# A nanobody against a Deltaproteobacteria response regulatory domain

The binder covers a patch of the target where a helix, the loop that follows it and a short strand lie side by side, with the C-terminal helix along one edge. The surface mixes acidic and basic side chains with hydrophobic ones. The target is a response regulatory domain-containing protein from Deltaproteobacteria bacterium RBG_13_61_14, possibly just one domain of it, and the binder is a 126-residue nanobody (VHH).

Target sequence: MEKKILIVDDEDAIRELIRLTLEDEGYELYEAFDGQQALLKAQEIKPDLIILDVMMPRVVGYMVCREIKENPETQNSTILFISSRSSRTALNTMEMEGGDDYIIKPFEPSELRAKVKKLLGLD

Starting binder sequence: QVQLQESGGGLVQAGGSLRLSCAASGGTSSLKTMAWFRQAPGKAREFAAGINVISGDTDYEDSVKGRFTISRDNAKNTMYLQMNSLKPEDTAVYYCAAAKRMIVQGGYEEERFDYWGKGTQVTVSS

Folding the sequences together gives this model.
């Protein structure tokens, strides 16, 4: 079974970078451009992994994470946070908001590939 | 109710090895982080090694880095601590701990952990 990944980021360049990093790894890749689309696609696709940028404007990515984890139909999706913020306060917030792991921007493509493989149990 | 049970402690000569186990039972699907803490006689309990249950990423306290290896067998819900090149200062009660949240690198503080085992004694003689 091919693993399904939903990439959530409001910045086109970042979503394209993530997609290009993962596209030859044998995954089904899906994208969302904001929090509302993310919730709809999480429900529809039930992805194995959601890569979620927590810095999206107007919709805090943490609210998206909480809604996914509180909904029995989507709560099994693994959530990898992406953030440009690494302050102690920002890290504490990621710990409390229910994500499963995190990566800090900027990251190397190989770092993202390895993290995704580990989270999907393919290593 | 999550319960944690340590085993594998004992007496060992300096330079020797031990492998600790921590079996987890009860609502273990909620766990995101597991760790080993240790408490030497007369000292506060301190972090030794930790692992993200989902990704397998690990973190170590500096004094054990390179000598201790944390791992997990997801099928058995069991965490391990392989302790090599043991020193008398490694003598402590070793506690298994688990948390319902992920813990970032460098953030393995006792207060972050929801569940604790009863501990297993490791004694390293000179």
């Amino acid at each position: 079974m091919e693993k399904k990944i939903l990439i959530v980021d409001d910045e086109d360049a970042i979503r394209e970078l993530i997609r290009l990093t993962l596209e030859d790894e044998g995954y089904e890749l899906y994208e969302a451009f904001d929090g509302q689309q993310a919730l709809l696609k999480a429900q529809e696709i039930k992805p194995d992994l959601i890569i979620l940028d927590v810095m999206m404007p107007r919709v805090v990515g943490y609210m998206v994470c909480r809604e996914i984890k509180e909904n029995p139909e989507t709560q099994n999706s693994t959530i990898l946070f992406i953030s440009s913020r690494s302050s102690r306060t920002a890290l504490n917030t990621m710990e409390m908001e229910g994500g499963d792991d995190y990566i800090i921007k900027p990251f190397e493509p190989s770092e993202l590939r390895a993290k995704v493989k580990k989270l999907l149990g393919l290593d | 109710q999550v319960q944690l049970q340590e085993s594998g402690g004992g007496l060992v000569q300096a330079g020797g090895s031990l492998r600790l186990s921590c079996a987890a039972s009860g609502g273990t699907s909620s766990l995101k982080t597991m760790a080993w803490f240790r408490q030497a006689p007369g000292k506060a309990r301190e972090f030794a090694a930790g692992i993200n249950v989902i990704s397998g990423d690990t973190d170590y306290e500096d004094s054990v880095k390179g000598r201790f290896t944390i791992s997990r067998d997801n099928a058995k819900n069991t965490m391990y601590l392989q302790m090599n090149s043991l020193k008398p200062e490694d003598t402590a009660v070793y506690y298994c701990a688990a948390a319902k949240r992920m813990i970032v690198q460098g953030g393995y503080e006792e207060e972050r952990f929801d569940y604790w085992g009863k501990g297993t004694q490791v004694t390293v003689s000179s």

All structures and binding effects here are model predictions, and experiments might show something different. Residues are numbered sequentially along each chain, with no antibody numbering scheme.

In the starting design, the binder's CDR3 lies across the target's L91, N92, M94 and E95 and reaches the strand residues F81 and Y102. CDR2 faces the target's D100 and D101, along with K115, K118 and L119 of the last helix. From CDR1, K32 meets the target loop from G98 to D100. Each variant carries one substitution in the template, meaning the best design up to that point, and is compared with it.

## CDR3 along the helix and strand

The binder with R101Y is predicted to be a far weaker hit than the template, here the starting design. The original arginine in CDR3 rests against the target's E95, placing a positive charge near an acid. The tyrosine variant has no reliably modelled pose, so its contacts are unknown. A rigid, neutral ring may fit poorly where a flexible polar chain lay, and arginine stays.

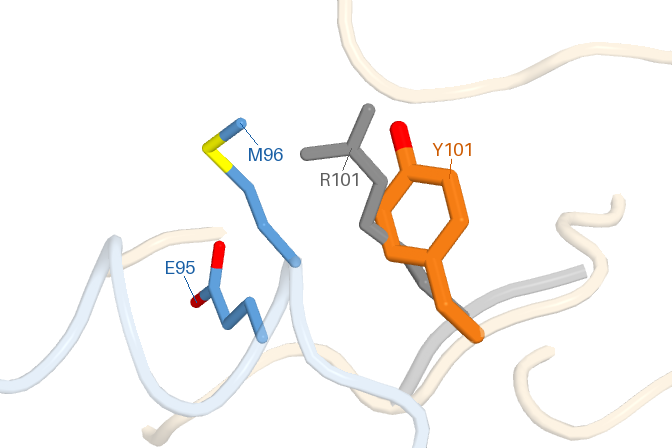
R101Y is shown with the target's E95 and M96, with the old side chain in gray, the new one in orange and target residues in blue. The close-ups each come from a single predicted structure, whose polar contacts are dashed; a bond that most other predictions lack is treated as absent in the text.

V104G seems to hurt predicted binding. The binder's V104 nestles against the target's L91, E95 and Y102, and its backbone forms a hydrogen bond with E95. With glycine, the complex cannot be modelled with confidence. Removing the side chain probably costs hydrophobic contact and loosens the backbone that makes this bond. The template keeps valine.

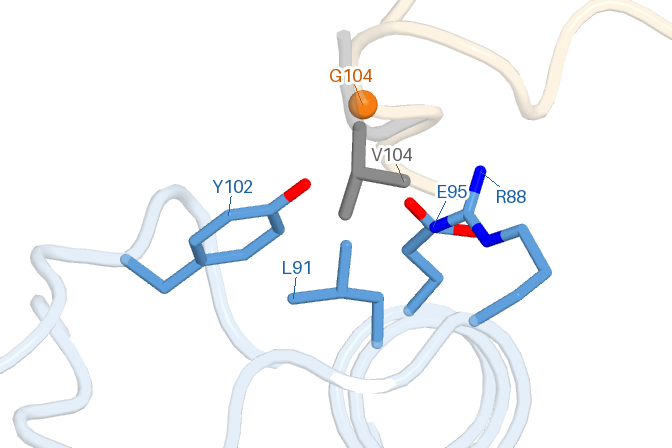
V104G is shown with the target's R88, L91, E95 and Y102.

In the Q105L mutant, predicted target binding is diminished. The binder's Q105 hydrogen-bonds to the target's Y102 through its own backbone, which leucine could in principle do as well. Yet the variant settles into no dependable pose, and the known contact does not explain why. Glutamine is retained.

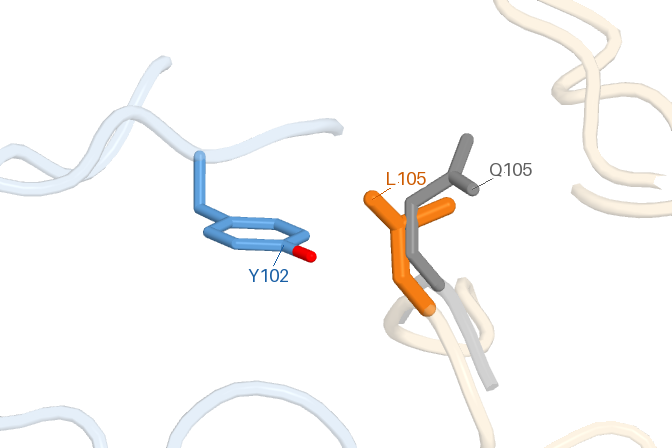
Q105L is shown beside the target's Y102.

With G107Y, the binder is a stronger predicted hit than the template. Glycine at this CDR3 position only grazes the target's R88, whereas tyrosine lies against both R88 and L91. An aromatic ring is a reasonable partner for an arginine and a leucine. Elsewhere, the binder's R101 gains a salt bridge with the target's E95, a hydrogen bond to N92 and contact with M96. The benefit could therefore come from the new side chain, from a better-seated loop, or from both. This variant becomes the template.

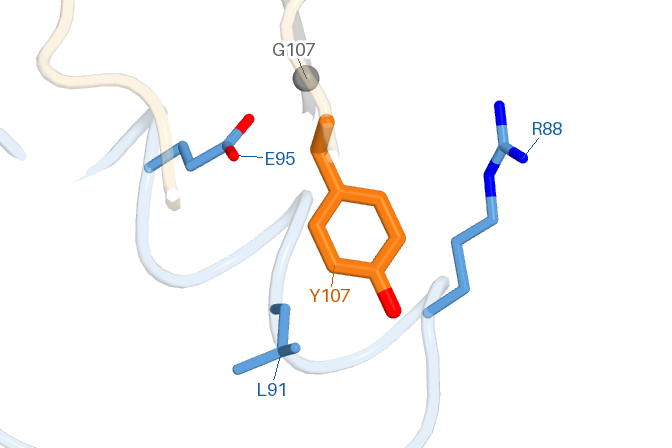
G107Y is shown with the target's R88, L91 and E95.

## CDR2 at the edge of the acidic loop

I54A appears to help binding in the model. The binder's isoleucine touches the target's D100 and L119, and alanine keeps only the D100 contact. Meanwhile, the binder's nearby N52 comes to rest against the target's D101. A smaller side chain may let CDR2 settle more comfortably on these acidic residues, enough to outweigh the lost hydrophobic contact. A54 joins Y107 in the template.

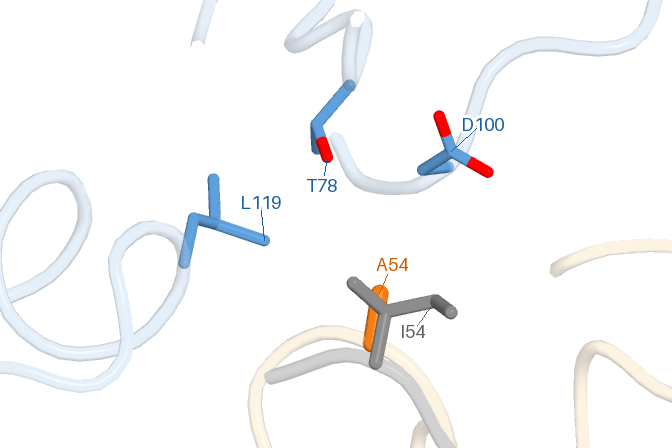
I54A is shown with the target's T78, D100 and L119.

## The middle of CDR3

The Q105F mutant has diminished computed binding to the target. The backbone hydrogen bond to the target's Y102 survives, so the contacts offer no explanation. Since leucine and phenylalanine both fare worse than glutamine, this binder position may prefer a polar side chain, perhaps for the sake of the loop's own shape or its exposure to water. Q105 stays.

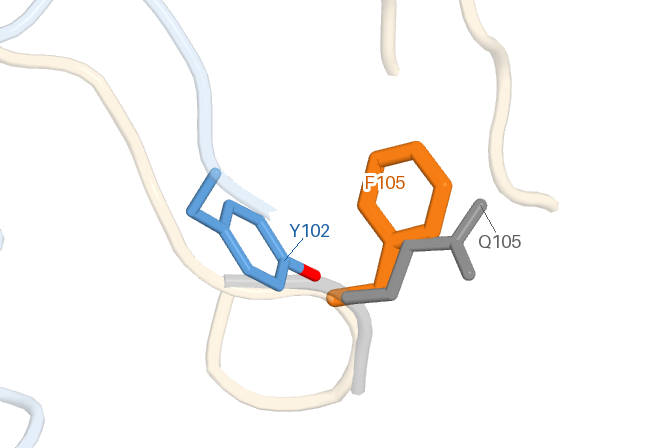
Q105F is shown beside the target's Y102.

The binder carrying I103L is modelled as a weaker hit than the template. Both side chains make only glancing contact with the target's E95 and Y102, and the differences turn up in their neighbours. The binder's R101 loses its hydrogen bond to N92 and its salt bridge with E95, and M102 no longer rests on E95. Isoleucine branches close to the backbone, which may help hold this stretch of CDR3 in position. It remains in the template.

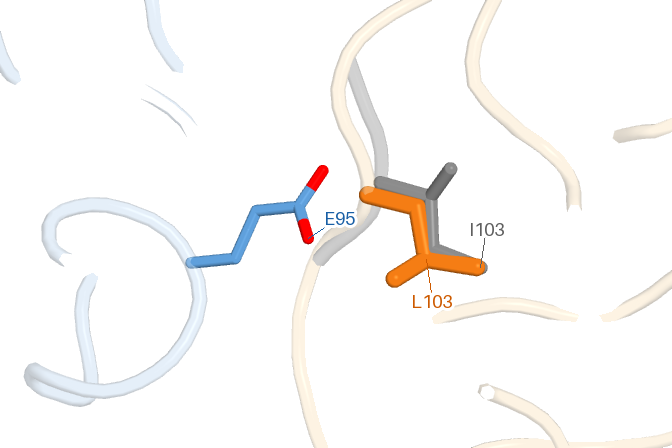
I103L is shown beside the target's E95.

M102L seems to hurt predicted binding severely. The binder's methionine reaches in among the target's F81, M94, E95, D100 and D101. Leucine keeps D100 and D101 and touches G99 and Y102, but loses F81, M94 and E95. The adjacent binder residue R101 also lets go of E95 and N92. The likely reading is that a long, flexible side chain can reach the hydrophobic F81 and M94, while a shorter, branched one cannot. Methionine is kept.

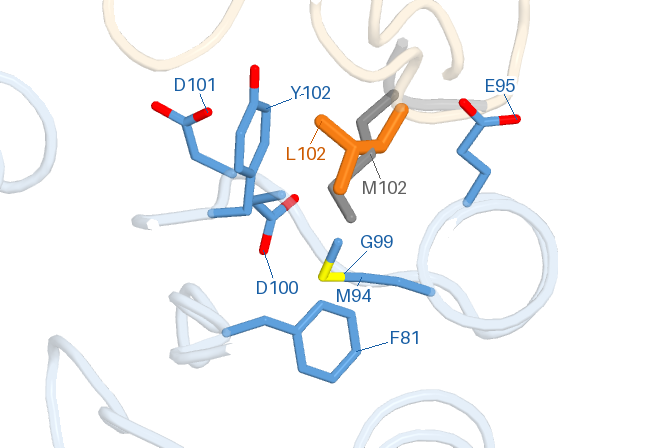
M102L is shown with the target's F81, M94, E95, G99, D100, D101 and Y102.

## CDR3 around the target's E95 and R88

For the R101F mutant, predicted target binding is greatly diminished. In this template the binder's arginine forms a salt bridge with the target's E95, hydrogen-bonds to N92 and lies against E95 and M96. Phenylalanine retains only the M96 contact. Together with the tyrosine result, this suggests that a bulky ring is ill suited to such polar surroundings. The substitution is dropped.

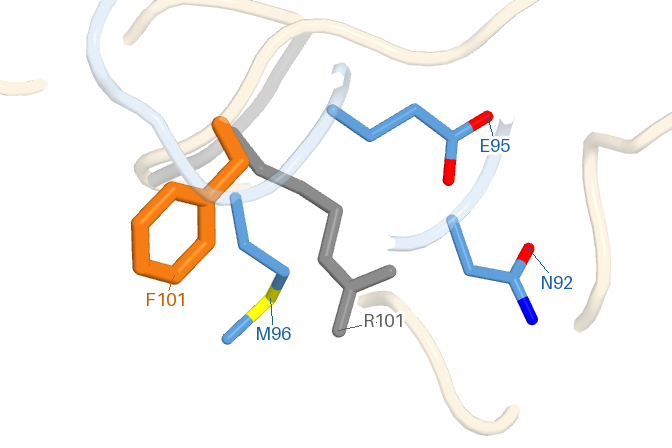
R101F is shown with the target's N92, E95 and M96.

The R112K binder comes out as a stronger predicted hit than the template. Arginine at this CDR3 position forms a salt bridge with the target's E95 and a hydrogen bond to N92, but it also sits close to the positive charge of the target's R88. Lysine keeps the salt bridge, lies against E95 and avoids the close approach to R88, at the cost of the N92 bond. Less repulsion, with the attraction intact, plausibly accounts for the gain. The template now carries A54, Y107 and K112.

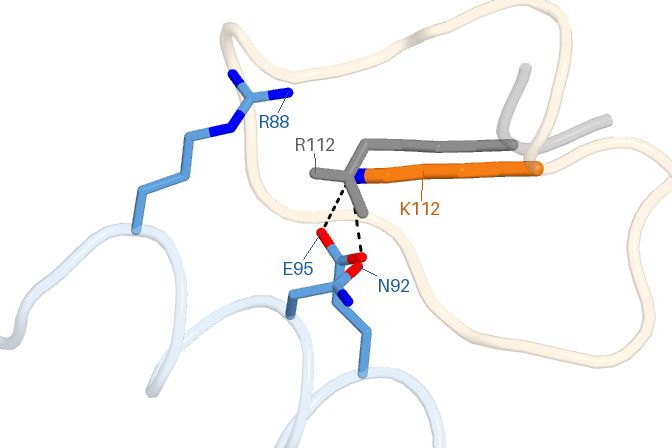
R112K is shown with the target's R88, N92 and E95.

R101N seems to make little difference to predicted binding. Asparagine stays in contact with the target's E95 but gives up arginine's salt bridge, the hydrogen bond to N92 and the contact with M96. Those interactions therefore look dispensable in this template, provided a suitable polar residue takes arginine's place. With no clear gain, R101 stays.

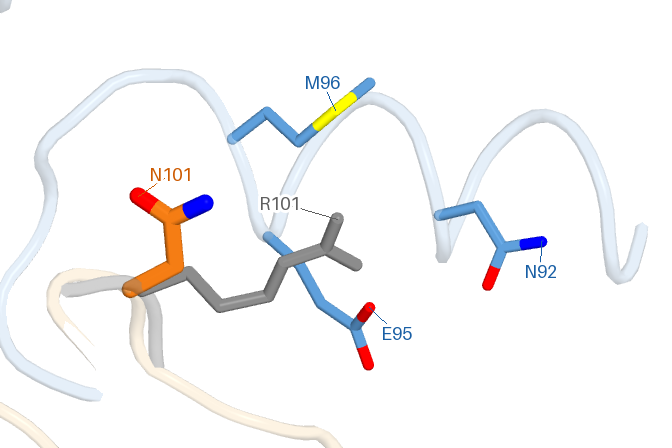
R101N is shown with the target's N92, E95 and M96.

In the R101L mutant, modelled binding to the target is diminished. Like phenylalanine, leucine touches only the target's M96. The binder's Y107 picks up contact with L91, but K32 loses its hydrogen bond to the G98 backbone and M102 loses contact with Y102. Loss of charge alone is an unlikely cause, because neutral asparagine is tolerated. The substitutions at this position point instead to a preference for a polar, non-aromatic side chain that stays against E95. The template is unchanged.

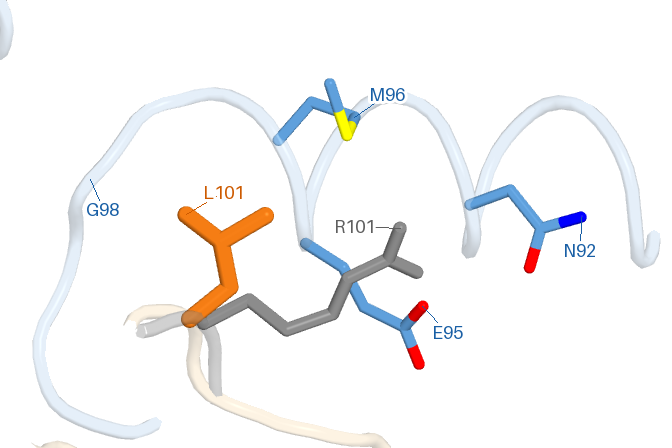
R101L is shown with the target's N92, E95, M96 and G98.

With K112Q, the binder is predicted to be a much weaker hit than the template. Glutamine still reaches the target's E95, but a hydrogen bond replaces lysine's salt bridge and close packing. The target's L91 also loses contact with the binder's V104 and gains it with Y107. Positive charge appears to matter at binder position 112, in contrast to position 101, even though both face the same glutamate. Lysine is retained.

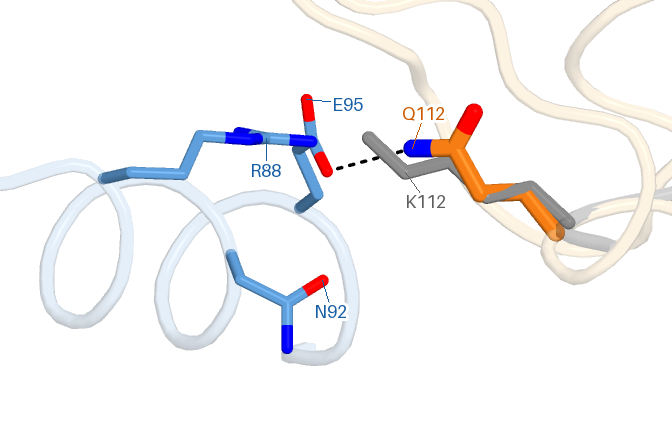
K112Q is shown with the target's R88, N92 and E95.

Y107S appears not to matter much for computed binding. In this template the binder's tyrosine rests on the target's R88, while serine merely brushes N92 and E95. The binder's A54 also loses contact with D100, and R101 loses its hydrogen bond to N92. The ring is thus not essential here. Its earlier advantage may have come partly from replacing a flexible glycine, although the template has changed since then. Y107 is kept.

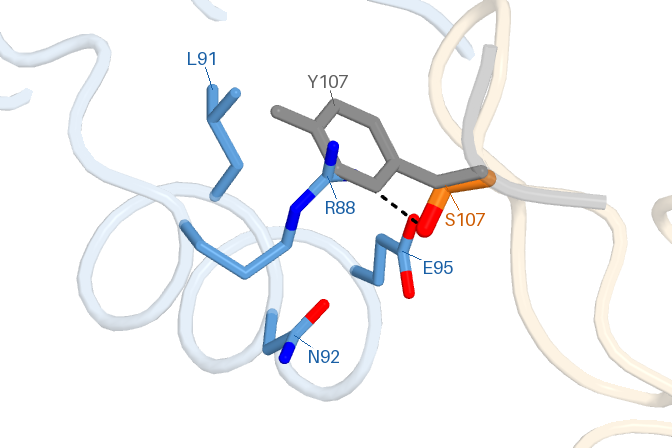
Y107S is shown with the target's R88, L91, N92 and E95.

## CDR2 against the target's D101

The N52K mutant shows diminished target binding in the prediction. The binder's asparagine hydrogen-bonds to the target's D100 backbone and to D101, against which it also lies. Lysine touches D101 and Y102 but makes neither bond, and the binder's R101 loses its bond to N92. Although a positive charge might look attractive beside aspartates, no salt bridge forms. The short amide probably matches the geometry better, and N52 stays.

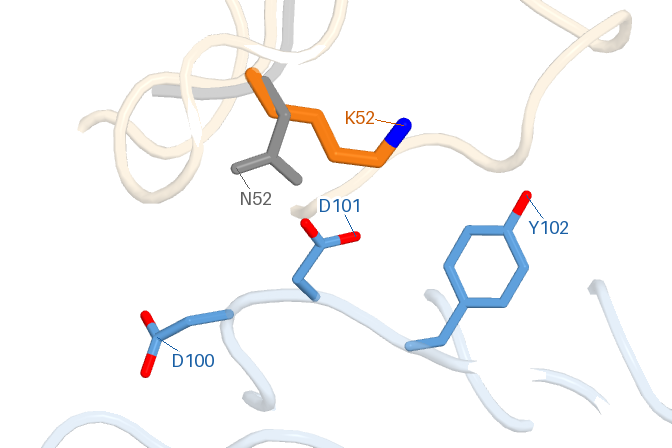
N52K is shown with the target's D100, D101 and Y102.

The binder with S55Q is a far weaker predicted hit than the template. Serine at this CDR2 position hydrogen-bonds to the target's D101 and sits against L119. No trustworthy pose emerges for the glutamine variant. Glutamine can also form hydrogen bonds, so its extra length is the more likely problem in the space between the strand and the last helix. Serine is kept.

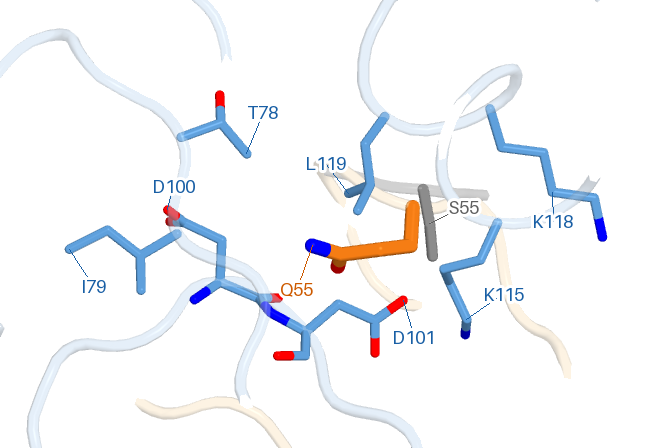
S55Q, laid onto the earlier design's pose, is shown with the target's T78, I79, D100, D101, K115, K118 and L119.

S55W seems to do great harm to predicted binding. Tryptophan replaces the small hydroxyl group that bonds to the target's D101 with a large ring system, and again the model cannot place the binder with confidence. That a flexible polar residue and an aromatic one both fare so poorly suggests there is little room beside D101 and L119. The template keeps S55.

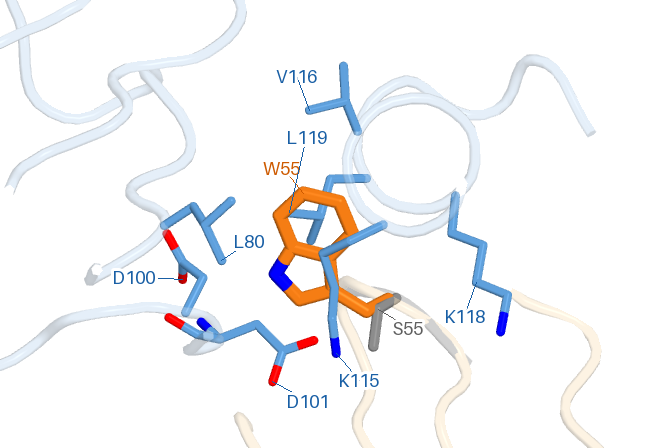
S55W, laid onto the earlier design's pose, is shown with the target's L80, D100, D101, K115, V116, K118 and L119.

## The resulting design

The best design overall carries I54A, G107Y and R112K. It is predicted to bind far better than the starting nanobody, and its interface is modelled with confidence.

Final binder sequence: QVQLQESGGGLVQAGGSLRLSCAASGGTSSLKTMAWFRQAPGKAREFAAGINVASGDTDYEDSVKGRFTISRDNAKNTMYLQMNSLKPEDTAVYYCAAAKRMIVQGYYEEEKFDYWGKGTQVTVSS

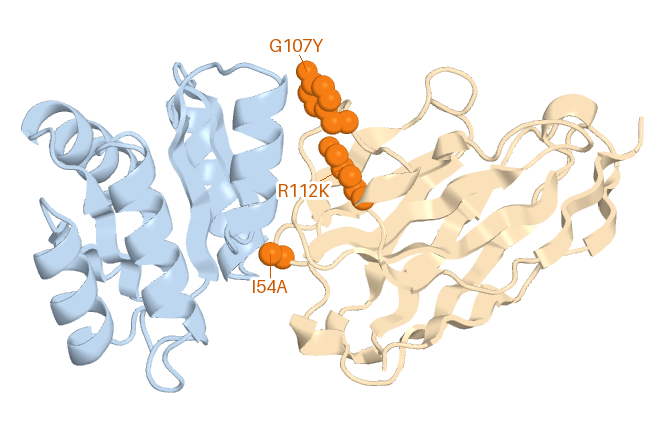
The whole final complex is shown with the target in pale blue, the binder in pale orange and the side chains that differ from the start as orange spheres.

## What the target wants from a binder

In CDR3, the predictions favor a long, flexible methionine at binder position 102, reaching the target's F81 and M94, and a valine at 104 against L91 and Y102. They also favor keeping I103 and Q105, possibly because these shape the loop. Even the conservative changes to leucine at 102 and 103 are unfavorable, as are glycine at 104 and hydrophobic residues at 105.

Around the target's E95, the predictions favor a positive charge at binder position 112, preferably lysine, which stays clear of the target's R88. Position 101 accepts arginine or asparagine, while leucine and aromatic rings are best avoided. At 107, tyrosine improves on glycine, but serine does about as well as tyrosine.

In CDR2, the predictions favor compact side chains facing the target's D100 and D101: asparagine at 52 and serine at 55 for hydrogen bonds, and alanine at 54. The binder's K32 and D57 add salt bridges, to D100 and to K115 and K118 respectively, though no variant tests their importance. Added bulk is the main thing to avoid on this side, especially at position 55.